# Designing a nanobody against a bacterial NUDIX hydrolase

How can a few antibody loops satisfy a surface that mixes charged, polar and hydrophobic groups? Burying a hydrophobic side chain is usually favorable, but burying a polar one costs it its water, and the binder must offer something in return. Our target, a bacterial NUDIX hydrolase, presents such a surface, and our binder is a 126-residue nanobody.

Target sequence: MHDYPYHIVAVMGVVTNSEGRILLVKTERRGWEPLGGQVEAGENLIEALQREILEESGCTVTVDKLVGVYSNPAPPPKLIFAFSCSHAAGEPQPSHETSDAGWFTPEEALQMVVHQPQHVRLRDVLSHNESIIYRSYTTNPYQVLYEKRF

Starting nanobody: QVQLVESGGGSVQAGGSLRLSCAASGNTNSVIGVGWFRQAPGKEREGVAALLIARETTYYADSVKGRFTVSLDNAKNTVYLQMNSLKPEDTALYYCAAAERPAGDKYLEASTYDYWGQGTQVTVSA

Every structure and outcome here is a model's prediction, and none comes from an experiment. Positions are numbered sequentially along each chain, not by an antibody scheme.

At the start, the nanobody's CDR1 loop meets target K26 and E28 to R30, while all three CDRs reach the stretch from target E108 to V114. Swaps are always in the binder. Each trial is compared with the best design so far, the template, which is replaced only when a variant is predicted to improve on it.

## Trial 1: I to V at position 32, A to M at position 54

Binder I32 in CDR1 rests on target M112, and A54 in CDR2 lies against target Q111 and V114. When both swaps enter the template, predicted binding declines sharply. The model cannot place the variant reliably. Valine may leave a gap, or methionine may crowd a tight spot, but the pair does not tell us which.

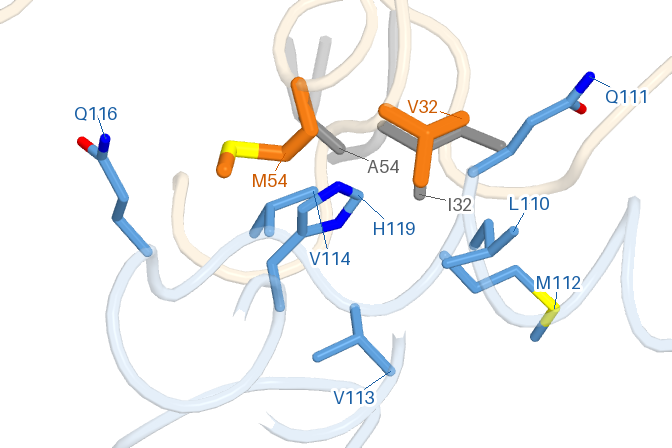
I to V at 32 and A to M at 54 near target Q111, M112 and V114, with old side chains gray, new ones orange and target residues blue. Dashes in these pictures mark polar contacts in a single prediction; only those that persist from model to model count as bonds in the text.

## Trial 2: G to L at position 104

G104 in CDR3 only grazes target Q111. With leucine here, modelled binding improves, and the variant becomes the template.

L104 packs against target E107 and E108 and makes a backbone hydrogen bond to Q111, while binder Y107 gains packing on Q111. Glutamate has nonpolar carbons beneath its charged tip, and leucine probably uses them. Replacing glycine may also steady the loop.

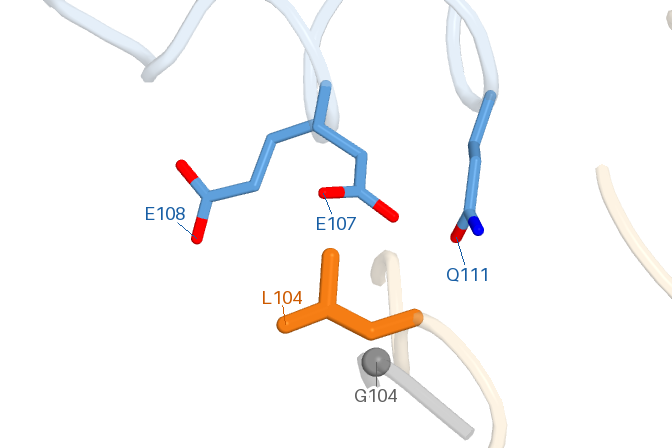
G to L at 104 beside target E107, E108 and Q111.

## Trial 3: L to A at position 52, L to W at position 104

L52 in CDR2 leans on target Q111, and L104 contacts E107, E108 and Q111. The predicted consequence of these swaps is much weaker binding, with no dependable pose. Alanine removes packing surface and tryptophan adds considerable bulk, so either could disturb the fit around Q111.

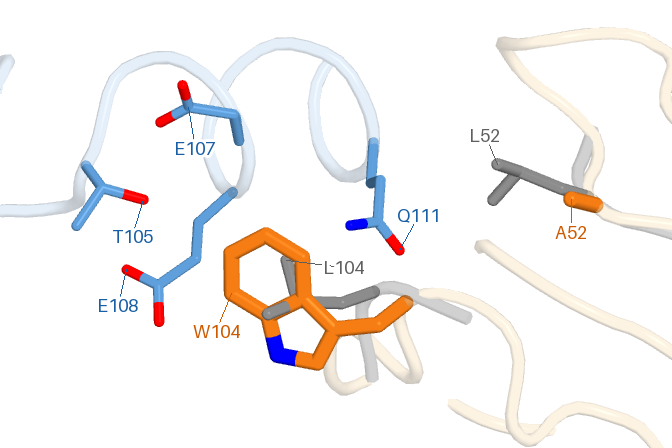
L to A at 52 and L to W at 104 near target E107, E108 and Q111.

## Trial 4: E to L at position 100, L to F at position 104

E100 in CDR3 forms a salt bridge with target K26, and L104 lies on E107 and E108. When the two are swapped, computed binding falls steeply.

L100 finds no lasting partner, F104 merely brushes Q111, and binder A54 loses its packing on Q111. Both the lost charge pair and the lost packing are plausible causes.

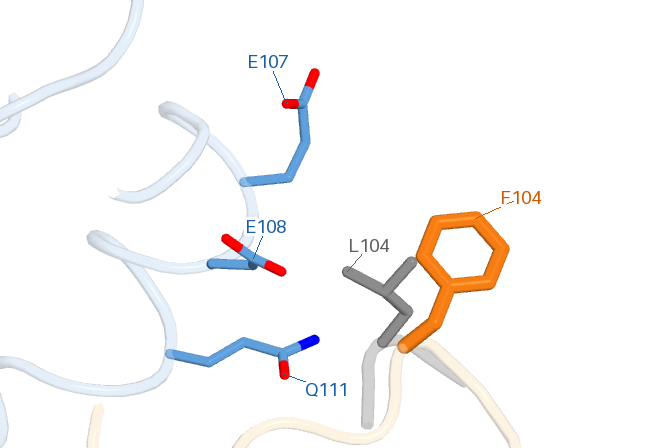
L to F at 104 with target E107, E108 and Q111.

## Trial 5: S to E at position 30, I to T at position 53

S30 in CDR1 sits at the edge of target K26 and G31, and I53 in CDR2 packs against V114. With these swaps, predicted binding deteriorates badly, and the docking becomes uncertain. Glutamate may be too large for its spot, or threonine too polar for a valine neighbor.

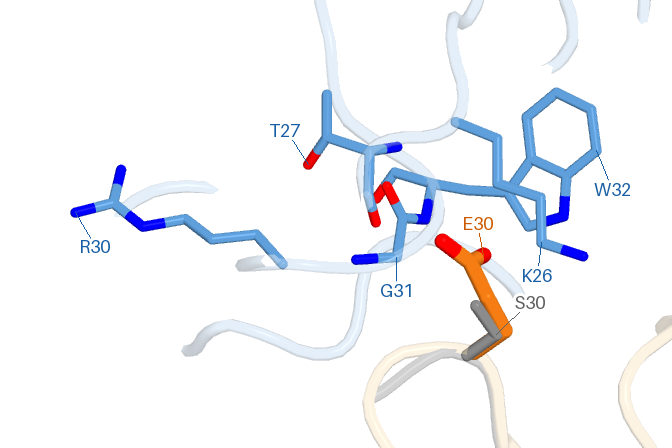
S to E at 30, laid onto the earlier pose, near target K26, G31 and W32.

## Trial 6: I to L at position 53, K to R at position 106

I53 contacts target V114, while K106 in CDR3 has no consistent target contact. The computed consequence is stronger binding, and both swaps pass into the template.

L53 still packs on V114, and R106 remains free of steady contacts. Leucine's branching may fit better, but the contacts do not explain the gain, and neither swap is tested alone.

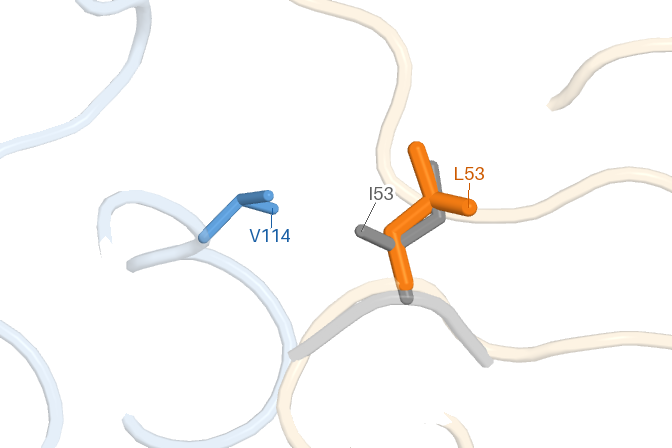
I to L at 53 beside target V114.

## Trial 7: L to R at position 52

L52 packs against target Q111. When arginine takes its place, predicted binding drops sharply, and no trustworthy pose emerges. As a single swap, this pins the loss on position 52. A long, charged side chain is probably hard to house where leucine supplies a compact nonpolar surface.

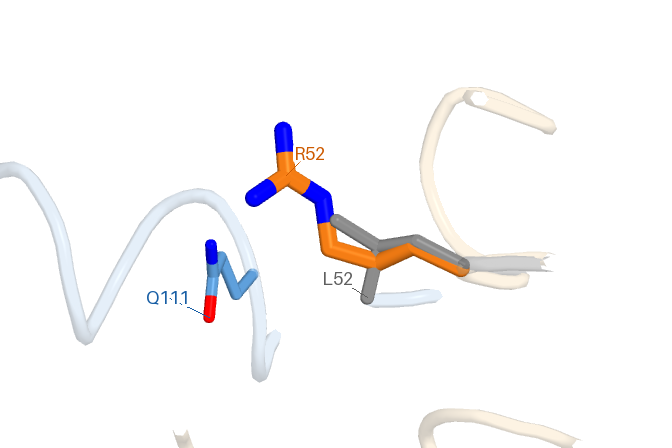
L to R at 52, laid onto the earlier pose, beside target Q111.

## Trial 8: E to R at position 100, L to Q at position 104

In this template's model, E100 only lightly touches target K26 and W32, while L104 keeps its contacts with E107, E108 and Q111. With both swapped, modelled binding is far weaker, and the placement is unresolved. Arginine could be repelled by K26, and glutamine may pack less well than leucine.

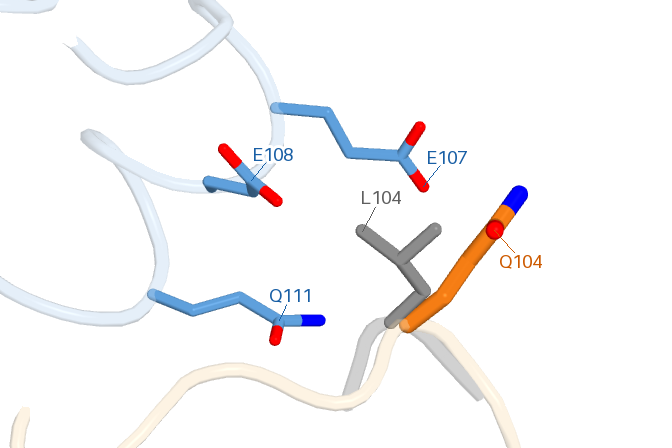
L to Q at 104, laid onto the earlier pose, near target E107, E108 and Q111.

## Trial 9: I to E at position 32, P to E at position 102

I32 covers target M112 and V114, and P102 in CDR3 rests on E108 and M112. The predicted consequence is a large loss of binding, without a reliable pose. Both swaps would bring negative charge against hydrophobic M112, which is likely costly. E102 might also repel target E108.

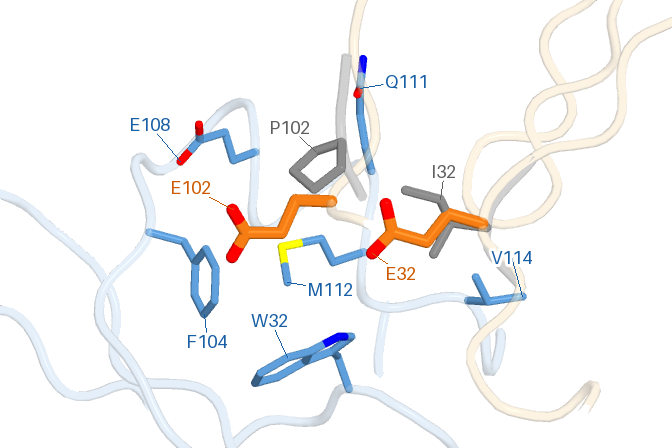
I to E at 32 and P to E at 102, laid onto the earlier pose, near target E108, M112 and V114.

## Trial 10: G to A at position 33

G33 in CDR1 makes no steady contact with the target. When alanine is introduced, predicted binding holds about level, so the template keeps glycine. A33 also stays clear of the target, and the nanobody apparently has room for its methyl group.

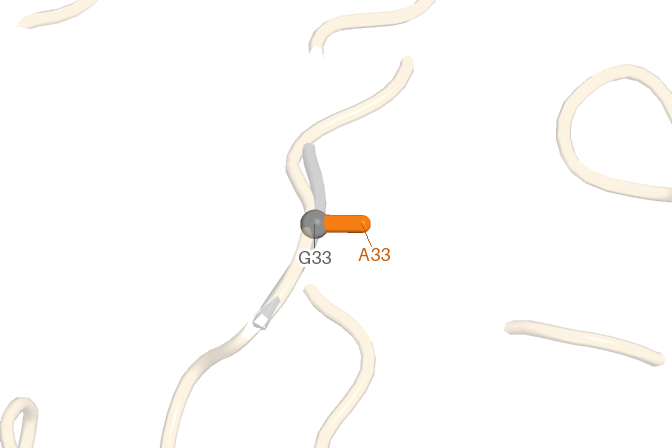
G to A at 33, with no target residue close enough to be drawn.

## Trial 11: R to N at position 55, E to G at position 56

In CDR2, R55 packs on target H119 and lies close to target R123, while E56 has no regular partner. With these swaps, computed binding improves, and both are carried forward.

N55 just skims H119, and G56 makes no steady contact. Relieving the repulsion between two arginines may outweigh the lost packing, though glycine could also help by letting the loop adjust.

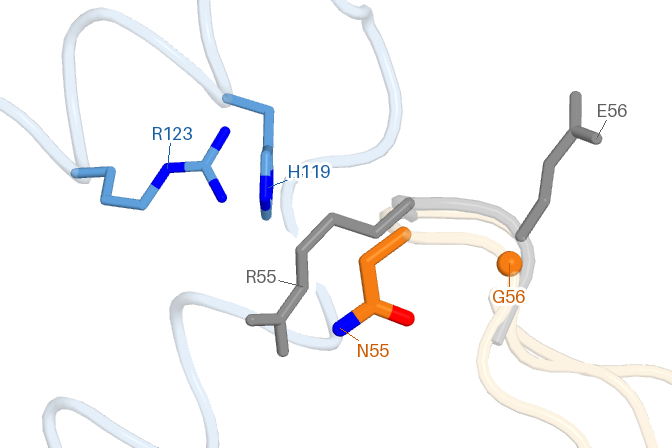
R to N at 55 and E to G at 56 near target H119 and R123.

## Trial 12: A to S at position 54

A54 nestles against target Q111 and V114. The predicted consequence of serine is roughly preserved binding, and alanine stays.

S54 keeps the Q111 contact and hydrogen bonds to the backbone of target L110, but no longer packs on V114. The exchange seems about even, a reminder that a new hydrogen bond must first repay the cost of shedding water.

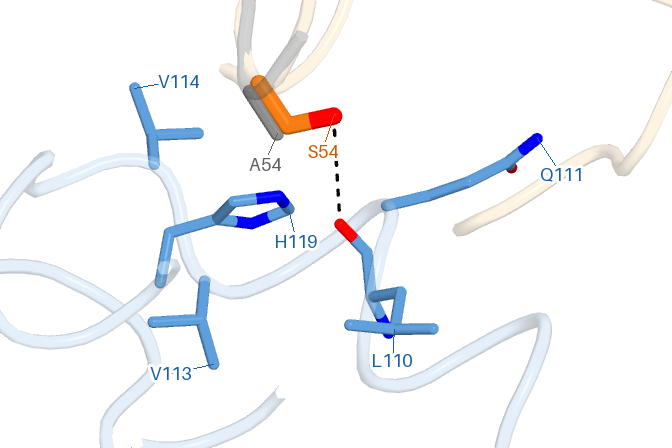
A to S at 54 among target L110, Q111 and V114.

## Trial 13: N to P at position 29, Y to L at position 107

N29 in CDR1 hydrogen bonds to the backbone of target E28 and R29 and packs on R29 and R30. Binder Y107 in CDR3 both packs on and hydrogen bonds to Q111. When both are replaced, modelled binding declines steeply.

P29 retains the packing without the hydrogen bonds, and L107 loses steady contact. Binder A103 gains a backbone hydrogen bond to Q111, apparently too little to compensate for changes at two polar anchors.

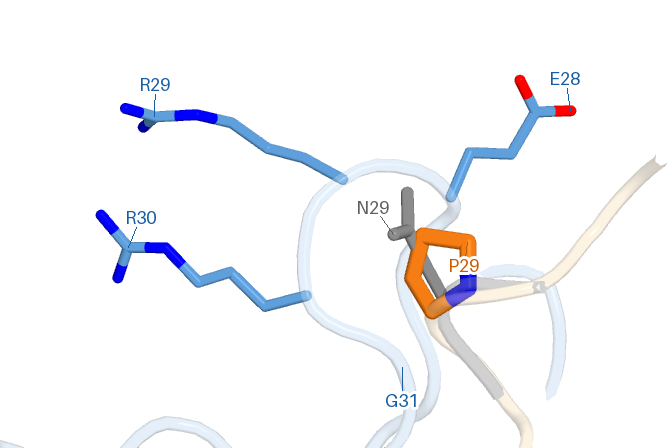
N to P at 29 beside target E28, R29 and R30.

## Trial 14: A to G at position 54, L to R at position 104

A54 touches target Q111 and V114, and L104 lies along E107 and E108. With this pair, predicted binding deteriorates greatly, and the model settles on no clear pose. Glycine removes a packing methyl group and may loosen CDR2. Arginine might seem suited to two glutamates, but any attraction fails to rescue this variant.

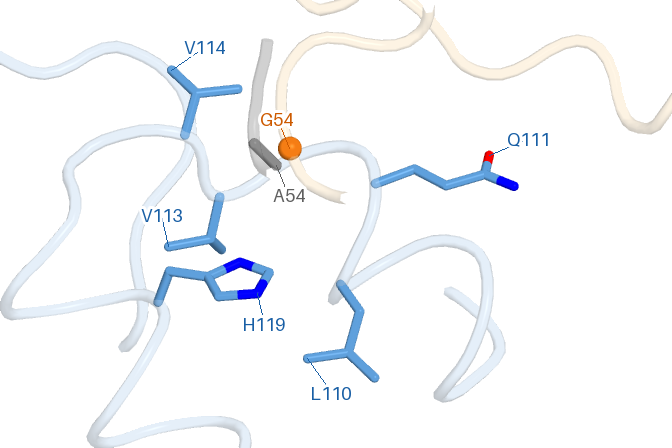
A to G at 54 near target L110, Q111 and V114.

## Trial 15: L to V at position 53, Y to F at position 59

L53 packs on target V114, and Y59 in CDR2 has only a glancing contact with Q111. The computed consequence is little change in binding, so neither swap is kept. V53 still reaches V114, and F59 has no steady contact. A smaller branched side chain seems adequate at 53, at least in this pairing.

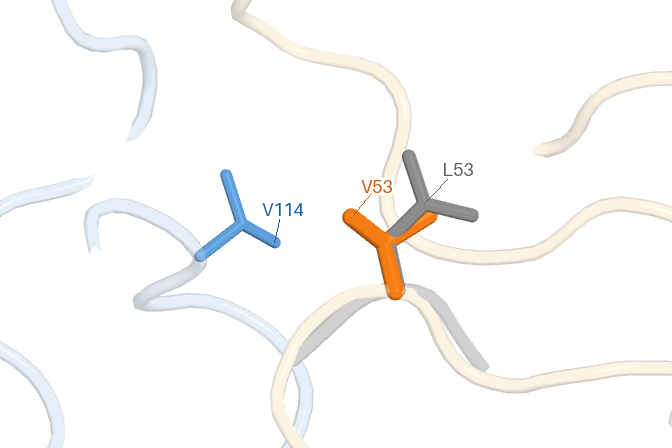
L to V at 53 beside target V114.

## Trial 16: L to M at position 53, Y to N at position 59

Again L53 starts against target V114, with Y59 at the fringe of Q111. When these swaps are introduced, predicted binding declines. M53 packs on V114 and N59 has no steady contact, much as in trial 15, so the contacts do not explain the difference. Methionine's flexibility or the missing aromatic ring might matter.

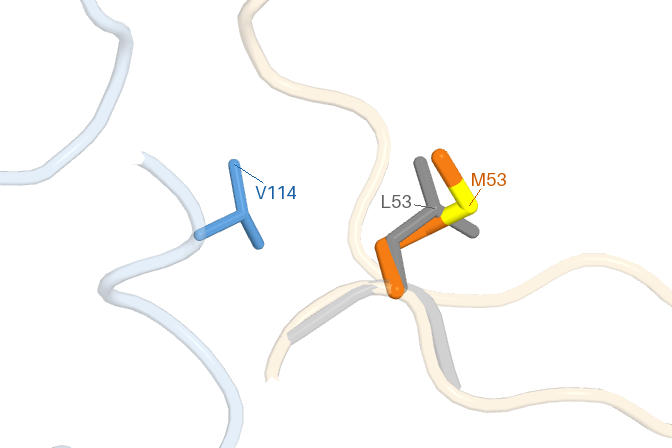
L to M at 53 beside target V114.

## The resulting design

The best design is the template from trial 11. It carries I to L at position 53, R to N at 55, E to G at 56, G to L at 104 and K to R at 106. It is predicted to bind far better than the starting nanobody, with a confidently modelled interface.

Final nanobody: QVQLVESGGGSVQAGGSLRLSCAASGNTNSVIGVGWFRQAPGKEREGVAALLLANGTTYYADSVKGRFTVSLDNAKNTVYLQMNSLKPEDTALYYCAAAERPALDRYLEASTYDYWGQGTQVTVSA

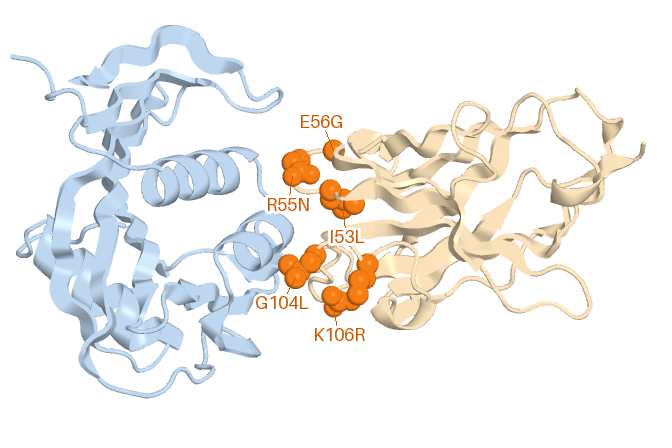
The final complex, with the target pale blue, the binder pale orange and side chains that differ from the start as orange spheres.

## What this target wants from a binder

The predictions favor compact nonpolar side chains around target E107 to V114. Leucine at binder position 104, against E107 and E108, is the one gain traced to a single swap. L52 meets Q111, I32 and P102 cover M112, and a branched hydrophobic residue at 53 meets V114. Position 54 suits a small side chain, either alanine or serine.

The favored designs also keep their polar anchors: binder N29 to the backbone of target E28 and R29, E100 to K26, and Y107 and the backbone of L104 to Q111.

The clearest thing to avoid is arginine at 52. The predictions also caution against charge at 32 or 102, positive charge facing target K26 or R123, and aromatic or polar replacements for L104. These warnings come from paired swaps, so each is less certain.